# Editing a nanobody against the antitoxin RelB

The target is a protein from Parcubacteria annotated as the addiction module antitoxin RelB, possibly a single domain of it.

Target sequence: MEKCKITYHPKVFKIDIPRLKYLAKKILPIIYKKLSFYPETYGLPLRSPLKGYWKLRIGDYRIIYKIVDNEIRIQVIGHRREVYEIVKRRLGLI

Starting nanobody: QVQLQESGGGLVQPGGSLRLSCSASGSTSNIYQIGWYRQALGKQRELVANILGVDITNYIDSVKGRFTISRDNAKNMVYLQMNSLKPEDTAVYFCNARVYVGDDPFYTIDYWGQGTQVTVSS

Backbone model:
């Protein structure tokens, strides 16, 4: 079994993946490969107001996630210019 | 509830091929990930390949280029084409579906089939 189960916010499928278009087929497998076994190795922890969340960098894109036991909860996938505003809205912080 | 049924396992010589099938039935509309795991004797179950959402595929490195996952949405079928089989591919292969449950965006359930044996021996 992989070390960590990866779960995606439904808006990742409804909004984020469609916005990525062809890049989704490149980015999503990388998320799985890196975060299923070593989520704290490949990612960086975030500070306030996103304390408790992590980011993974893939080129100009960011994946915001939370680690809960052995579950990796993907909140947002988006371009570095917009991803932090999207995640704050999705989490109800703004 | 989701029910998963695997088929297509068997005994094959190294270099041979097999095609596994997984039939999904029941409440399948909330499946967000479906795919294949395997468990060799004395080892932990490991991912082989999956499909995320509509068409995003993942493979572990040891099967890339040899195995192909595909689906037929009209029939609720998922397939694993396994080519260039090696003795190290010997395992019980399980179909898995991950499903959203209720209104919580991160509450999910895994469903598993009973497994199908694949044996690659000289």
């Amino acid at each position: 079994m992989e070390k960590c189960k990866i779960t995606y916010h439904p808006k990742v499928f409804k909004i984020d993946i469609p916005r990525l278009k062809y890049l989704a087929k490149k980015i999503l497998p990388i998320i799985y490969k890196k975060l299923s076994f070593y989520p704290e190795t490949y990612g960086l922890p975030l500070r306030s107001p996103l304390k408790g969340y992590w980011k993974l960098r893939i080129g100009d894109y960011r994946i915001i996630y939370k680690i809960v036991d052995n579950e990796i909860r993907i909140q947002v996938i988006g371009h570095r210019r917009e991803v932090y505003e999207i995640v704050k809205r999705r989490l109800g912080l703004i | 509830q989701v029910q998963l049924q695997e088929s297509g396992g068997g005994l094959v010589q190294p270099g041979g091929s097999l095609r596994l099938s997984c039939s999904a039935s029941g409440s399948t509309s909330n499946i967000y990930q479906i795919g294949w795991y395997r468990q060799a004797l004395g080892k932990q179950r490991e991912l082989v390949a999956n499909i995320l959402g509509v068409d995003i595929t993942n493979y572990i490195d040891s099967v890339k280029g040899r195995f192909t996952i595909s689906r037929d949405n009209a029939k609720n079928m998922v397939y694993l084409q396994m080519n260039s089989l090696k003795p190290e591919d010997t395992a019980v292969y399980f179909c898995n579906a991950r499903v959203y449950v209720g209104d919580d965006p991160f509450y999910t359930i895994d469903y598993w089939g009973q497994g199908t044996q694949v044996t690659v021996s000289s």

The site combines a helical face, including target F13, K25, L28, P29 and Y32, with strands bearing K5 to Y8 and R73 to Q75. Both chains are numbered sequentially, without an antibody numbering scheme.

Nothing here is measured in a lab: structures are predicted, and each effect is judged from a model's score for the interface. Every edit is in the binder, and each variant is compared with its parent, the best design so far.

## L52K, D55Y, N58P

What happens when CDR2 takes a lysine, a tyrosine and a proline? The modelled interaction gets much weaker, with no reliable placement of the binder. In the parent, L52 rests against target Y8, F13 and L28, D55 forms a salt bridge with target K25, and N58 meets target P29 and Y32. Charge in a greasy patch, a lost ion pair and a constrained backbone could each be costly.

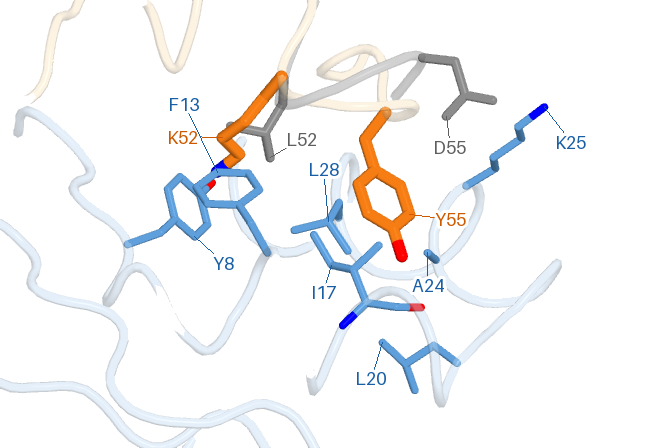
L52K and D55Y laid onto the parent's pose near target Y8, F13, K25 and L28, with old side chains gray, new ones orange and target residues blue. Here and below, any dashes link polar atoms that lie close in one sampled model; the text goes by what most predictions agree on, which may be fewer bonds.

## Y32H, I56L, N58W, T108S

How does the binder fare with edits in all three CDRs? It is far inferior by the score, and its pose is uncertain. The parent's Y32 hydrogen-bonds to the target I6 backbone, I56 lies along target A24, K25, L28 and P29, and T108 hydrogen-bonds to target K5. Leucine changes the shape at 56 and tryptophan adds bulk at 58, but the cause cannot be singled out.

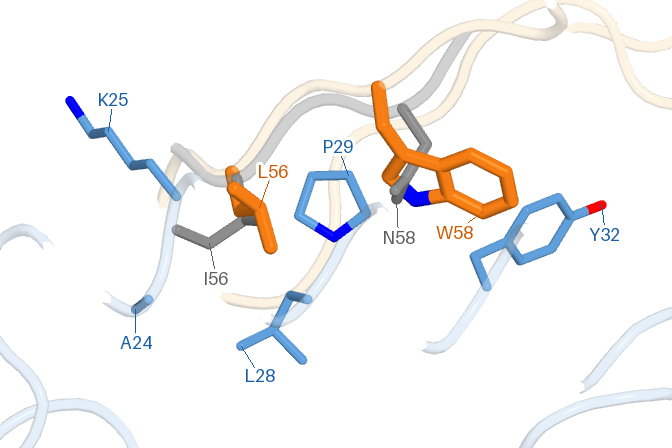
I56L and N58W laid onto the parent's pose beside target A24, K25, L28, P29 and Y32.

## Y32F, T57P, N58I

What follows from removing a CDR1 hydroxyl and making CDR2 less polar? These edits are predicted to improve binding, and the variant becomes the parent. Binder F32 gives up the hydrogen bond to target I6 but stays against target Y8 and F13. I58 adds target L28 to the P29 and Y32 that asparagine reached, while P57, like threonine, only grazes target P29. Isoleucine plausibly suits this hydrophobic helix face, though the credit belongs to the set.

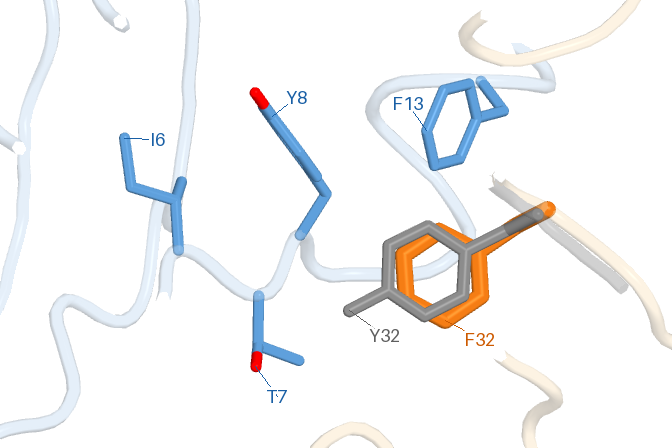
Y32F beside target I6, T7, Y8 and F13.

## F32Y, L52I, I58Q, Y100N

Where does restoring tyrosine at 32, with three other edits, lead? The modelled interaction becomes far weaker. Binder Y32 and I52 both lose target Y8, and Q58 keeps only target P29. In CDR3, Y100 hydrogen-bonded to the target Y8 backbone and lay against Y8, P10 and F13, whereas N100 just brushes P10. Thinner hydrophobic packing is a likely cause.

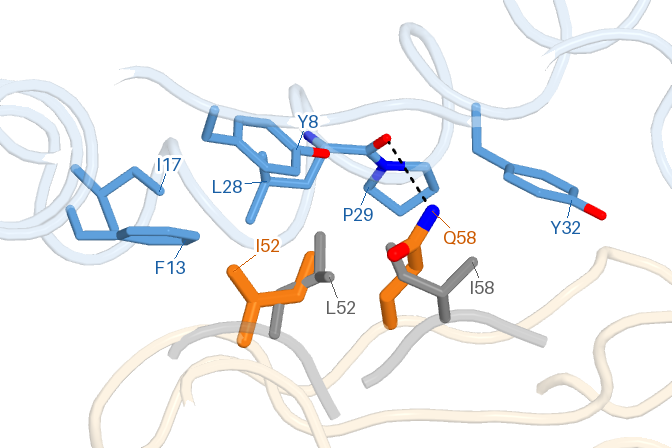
L52I and I58Q among target Y8, F13, L28, P29 and Y32.

## D55S, I58L, T108R

What do serine and leucine in CDR2 do alongside arginine in CDR3? They are predicted to impair binding severely, leaving no dependable pose. D55 only skims target K25 in this parent, and leucine alters the branching that lay against target L28, P29 and Y32. Arginine replaces a hydrogen-bond partner of target K5 with a like charge, which may repel it.

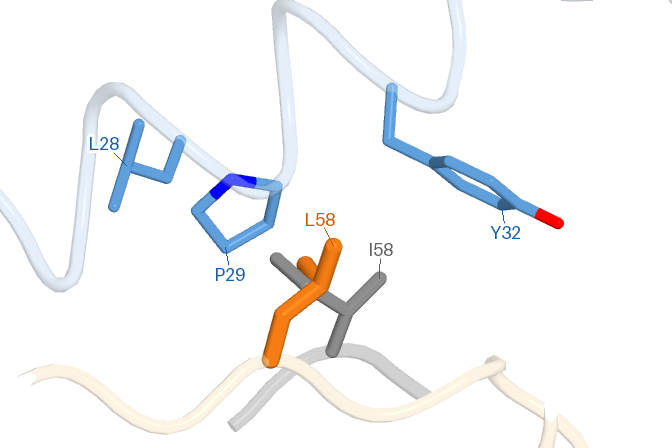
I58L beside target L28, P29 and Y32.

## F32I, G53N, I56V, T108I

And if three positions take branched hydrocarbons while a glycine becomes asparagine? By the score this variant is far inferior, and it cannot be placed with confidence. It removes the ring against target Y8 and F13, shortens the side chain on target A24, K25 and L28, and drops the hydroxyl that bonded to target K5. N53 also adds bulk near target F13. Any of these might matter.

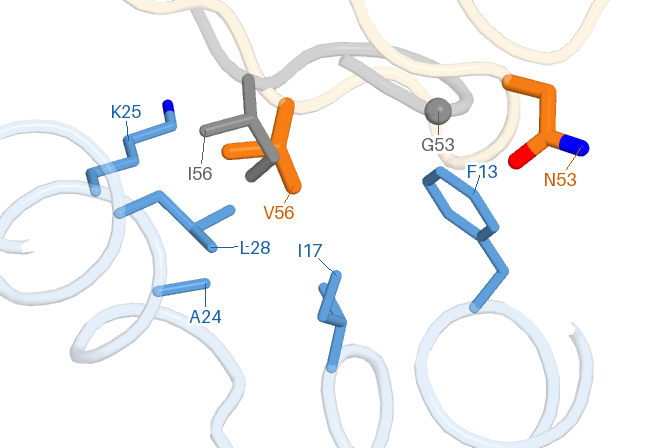
I56V and G53N near target F13, I17, A24, K25 and L28.

## N30G, I31V, Q33E, F106W

What comes of three CDR1 edits and a larger CDR3 ring? The modelled interaction gets stronger, and all four edits are carried forward. The new CDR1 residues make no lasting target contact. W106 covers target T7, Y8, H9, R73 and Q75 much as phenylalanine did, though it misses I74 here.

Binder R98 gains hydrogen bonds to target T7 and the I6 backbone, while F32 and Y100 lose packing on target Y8 and T108 loses its bond to target K5. The broader ring may seat CDR3 better, but no edit is isolated.

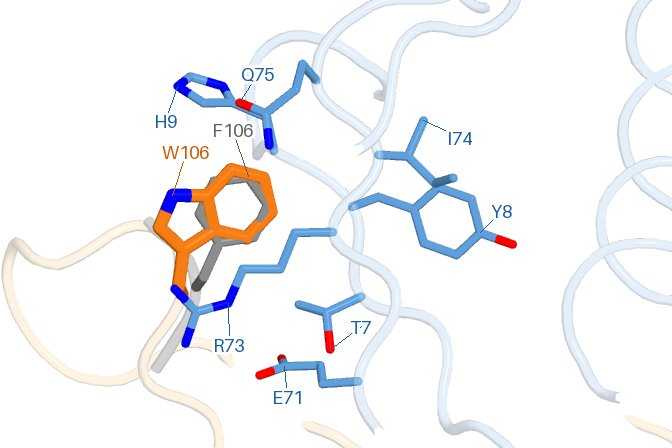
F106W among target T7, Y8, H9, R73, I74 and Q75.

## G53R, I58V, Y100N

How does enlarging position 53 while shrinking 58 and 100 turn out? Predicted binding suffers greatly. R53 reaches target F13, and V58 keeps target P29 and Y32. N100, however, leaves the interface, giving up the bond to the target Y8 backbone and the packing on P10 and F13. Asparagine is probably too short to do tyrosine's job.

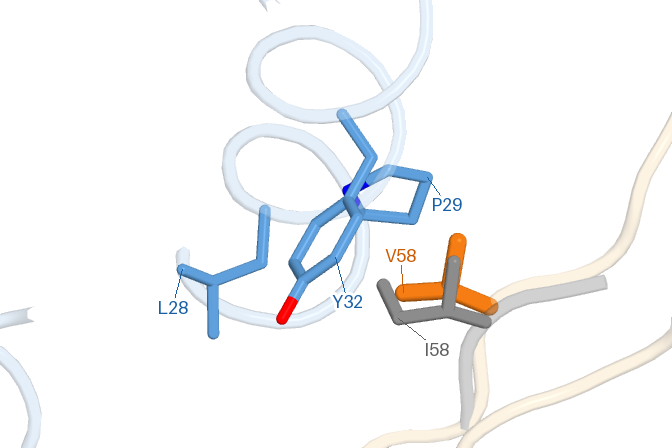
I58V beside target L28, P29 and Y32.

## F32W, R98S, Y100K

What about tryptophan in CDR1 with serine and lysine in CDR3? The variant is far inferior by the score, with no trustworthy pose. Serine is unlikely to match R98's reach to target I6 and T7, and lysine puts a charge where a ring met target P10 and F13. W32 might also crowd target F13.

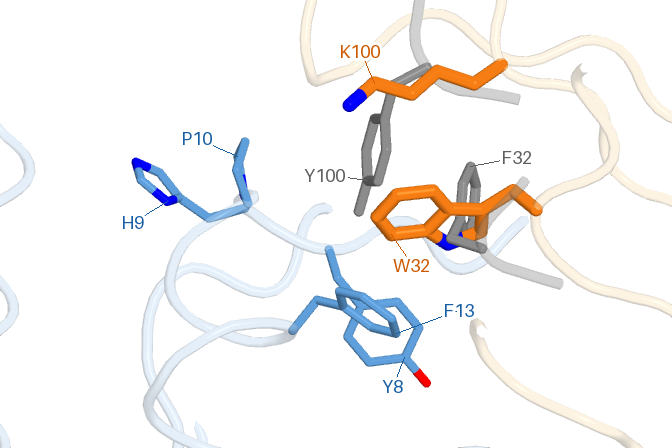
Y100K and F32W near target Y8, H9, P10 and F13.

## L52F, P105L, D110E

What results when three side chains grow but keep their broad chemistry? The modelled interaction weakens sharply, and the pose is unresolved. The parent's L52 fits among target Y8, F13 and L28, P105 meets target H9 and P10, and D110 forms a salt bridge with target K5. Glutamate keeps the charge and the other two stay hydrophobic, so shape or reach may be at issue.

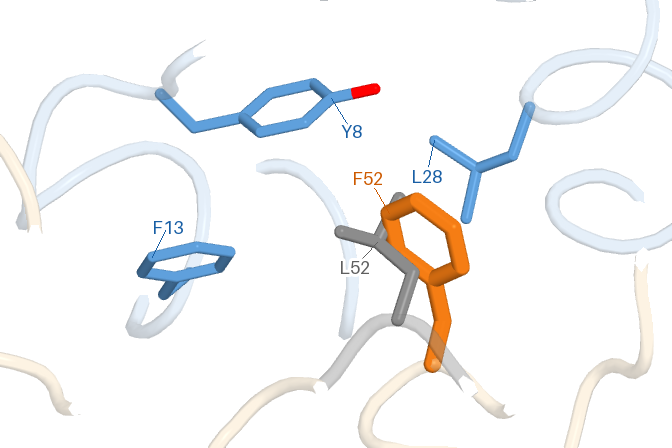
L52F among target Y8, F13 and L28.

## F32L, I58Y, W106F

Where does returning 106 to phenylalanine, with new residues at 32 and 58, leave the design? Binding is predicted to be greatly impaired. Yet L32 still touches target F13, Y58 keeps target P29 and Y32, and F106 holds tryptophan's partners plus target I74. Binder R98 loses its bond to target T7 and Y100 loses target P10, but E33 and T108 gain contacts. These shifts do not readily explain so large a drop.

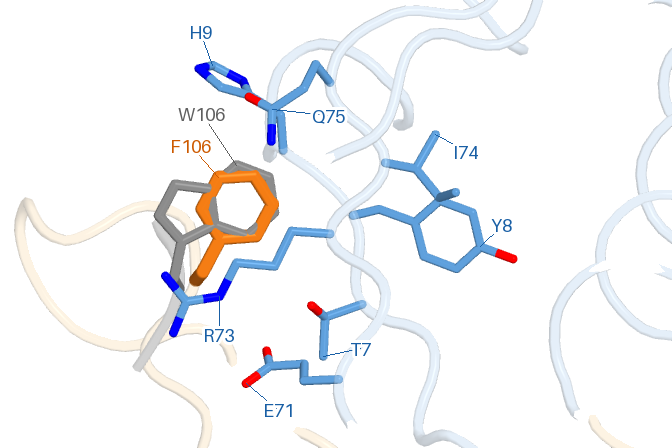
W106F among target T7, Y8, H9, R73, I74 and Q75.

## F32Y, G53S, T108N

What is the effect of a polar edit in each CDR? The score puts this variant far below the parent. Binder Y32 and S53 meet target F13 as their predecessors did, and N108 gains a hydrogen bond to target K5. Elsewhere, L52 loses target Y8, I56 loses target I17, and R98 loses its bond to target T7, which may reflect a subtly shifted fit.

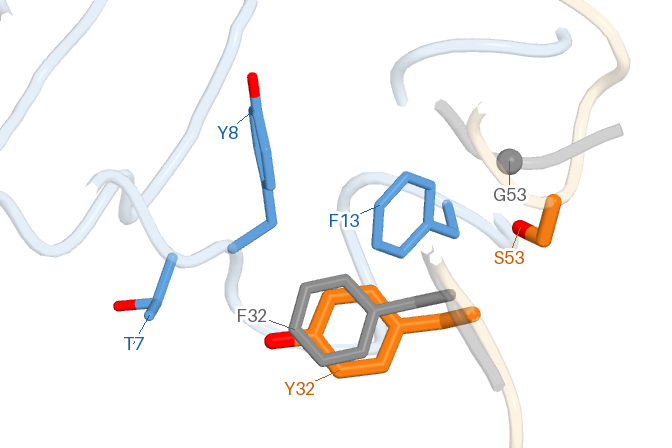
F32Y and G53S near target T7, Y8 and F13.

## G53N, R98K, D110S

How does asparagine in CDR2 combine with lysine and serine in CDR3? The modelled interaction is much weaker. N53 gains packing on target F13, but K98 and S110 both lose contact with the target, removing the hydrogen bonds to I6 and T7 and the salt bridge to K5. Lysine keeps the charge, so arginine's value may lie in its forked, hydrogen-bonding tip.

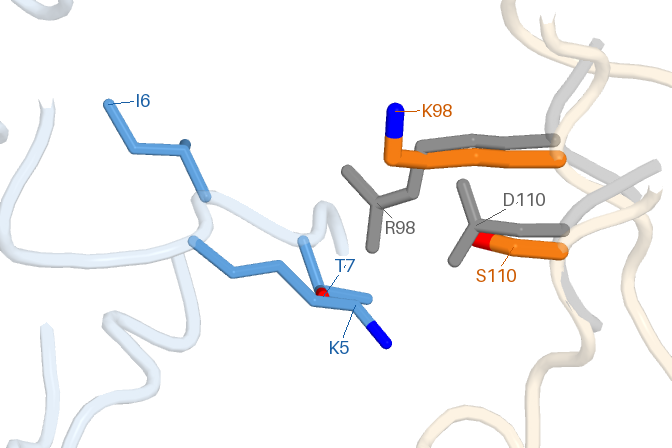
R98K and D110S beside target K5, I6 and T7.

## G53A, I56A, P57I, R98L

What happens when all four replacements are plain hydrocarbons? They are predicted to impair binding heavily, and no convincing pose emerges. Positions 53 and 57 had only glancing contacts. Alanine removes most of the side chain that spanned target I17, A24, K25 and L28, and leucine cannot supply R98's hydrogen bonds, making those two the likelier causes.

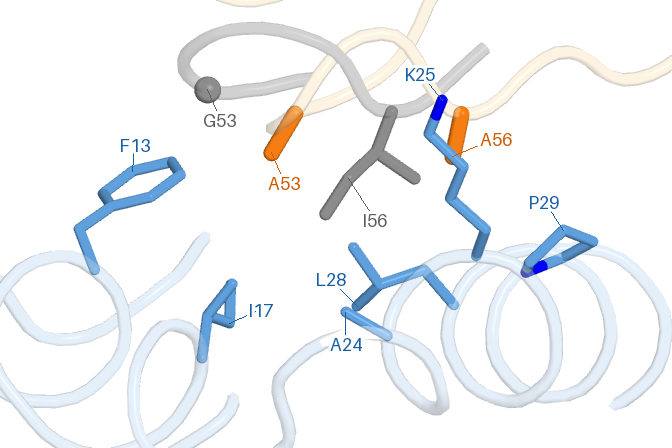
I56A and G53A near target F13, I17, A24, K25 and L28.

## L52F, I56E, P105L

How do L52F and P105L fare with a glutamate at 56? The variant is far inferior by the score, and its placement is doubtful. Although E56 might pair with target K25, it would bring charge against hydrophobic I17, A24 and L28. The other two edits recur from an earlier large loss, so either could be responsible, with P105L perhaps loosening the loop at target H9 and P10.

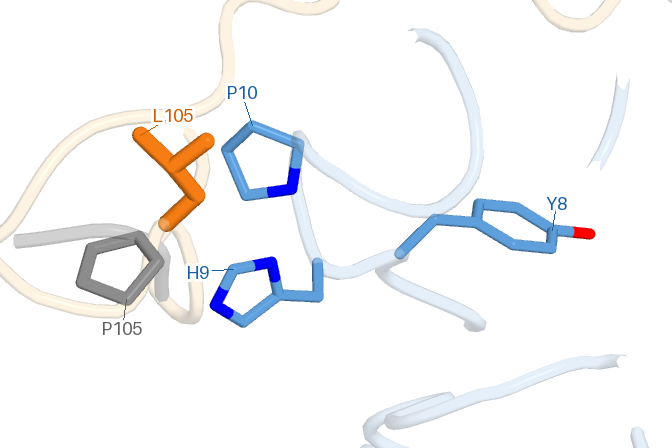
P105L laid onto the parent's pose beside target Y8, H9 and P10.

## V54D, V99K, Y107A

What comes of trading two valines for charges and a tyrosine for alanine? The modelled interaction strengthens, and this variant becomes the parent. None of these positions, in CDR2 and CDR3, touches the target consistently before or after, so contacts do not explain the gain. An effect on loop shape or overall electrostatics is possible.

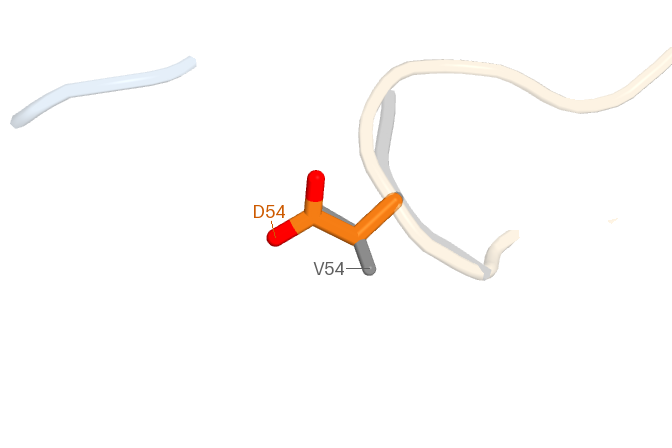
V54D, with no target residue close enough to be drawn.

## G53V, I56L, I58Y, P105M

And what of four hydrophobic or aromatic replacements in CDR2 and CDR3? Predicted binding falls steeply. V53 gains target F13, and L56 and M105 keep their predecessors' partners, but Y58 loses target L28. Binder D55 and D61 lose their salt bridges to target K25 and K33, and framework L47 leaves target Y32. The new shapes may displace the binder along the helix.

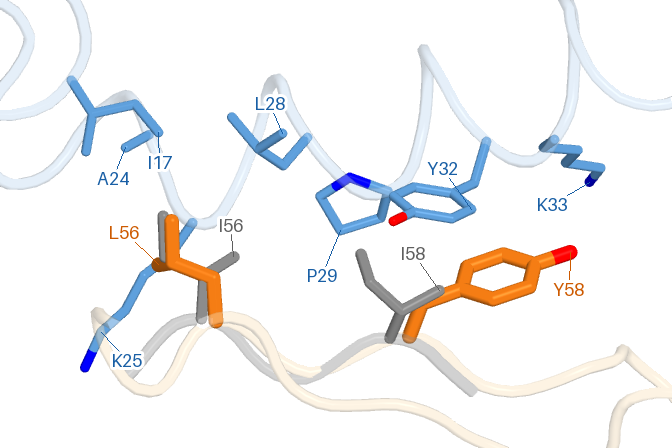
I56L and I58Y along target I17, A24, K25, L28, P29 and Y32.

## What this target wants from a binder

The best design is the V54D, V99K, Y107A variant, which also carries N30G, I31V, Y32F, Q33E, T57P, N58I and F106W. It is far superior to the start by the score, with a confidently predicted interface.

Final sequence: QVQLQESGGGLVQPGGSLRLSCSASGSTSGVFEIGWYRQALGKQRELVANILGDDIPIYIDSVKGRFTISRDNAKNMVYLQMNSLKPEDTAVYFCNARKYVGDDPWATIDYWGQGTQVTVSS

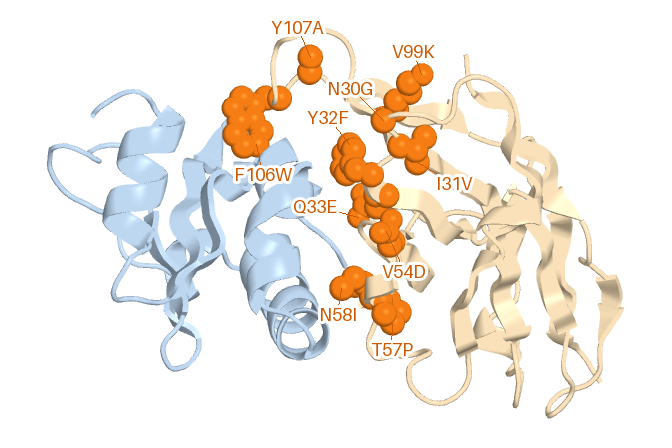
The final complex, with the target pale blue, the binder pale orange and side chains that differ from the start as orange spheres.

Because edits always came in groups, the preferences at single positions are inferences. On the helical face, the predictions favor closely fitting hydrophobic residues: binder F32 on target F13, L52 on Y8 and L28, I56 on I17, A24, K25 and L28, and I58 on L28, P29 and Y32. Framework L47 also covers target Y32.

Along the strands and the adjoining turn, they favor binder R98 for hydrogen bonds to target T7 and the I6 backbone, Y100 for the Y8 backbone and for packing on P10 and F13, P105 against H9 and P10, and a broad ring, W106, across T7 to H9 and R73 to Q75. Binder aspartates 55, 61 and 110 answer target lysines 25, 33 and 5.

The predictions argue against putting charge into the hydrophobic patch, replacing R98 or Y100, or removing those aspartates. They also discourage any of the side chains tried in place of G53, even ones that add a contact, and swapping L52, I56 or I58 for a similar hydrophobic residue of different shape.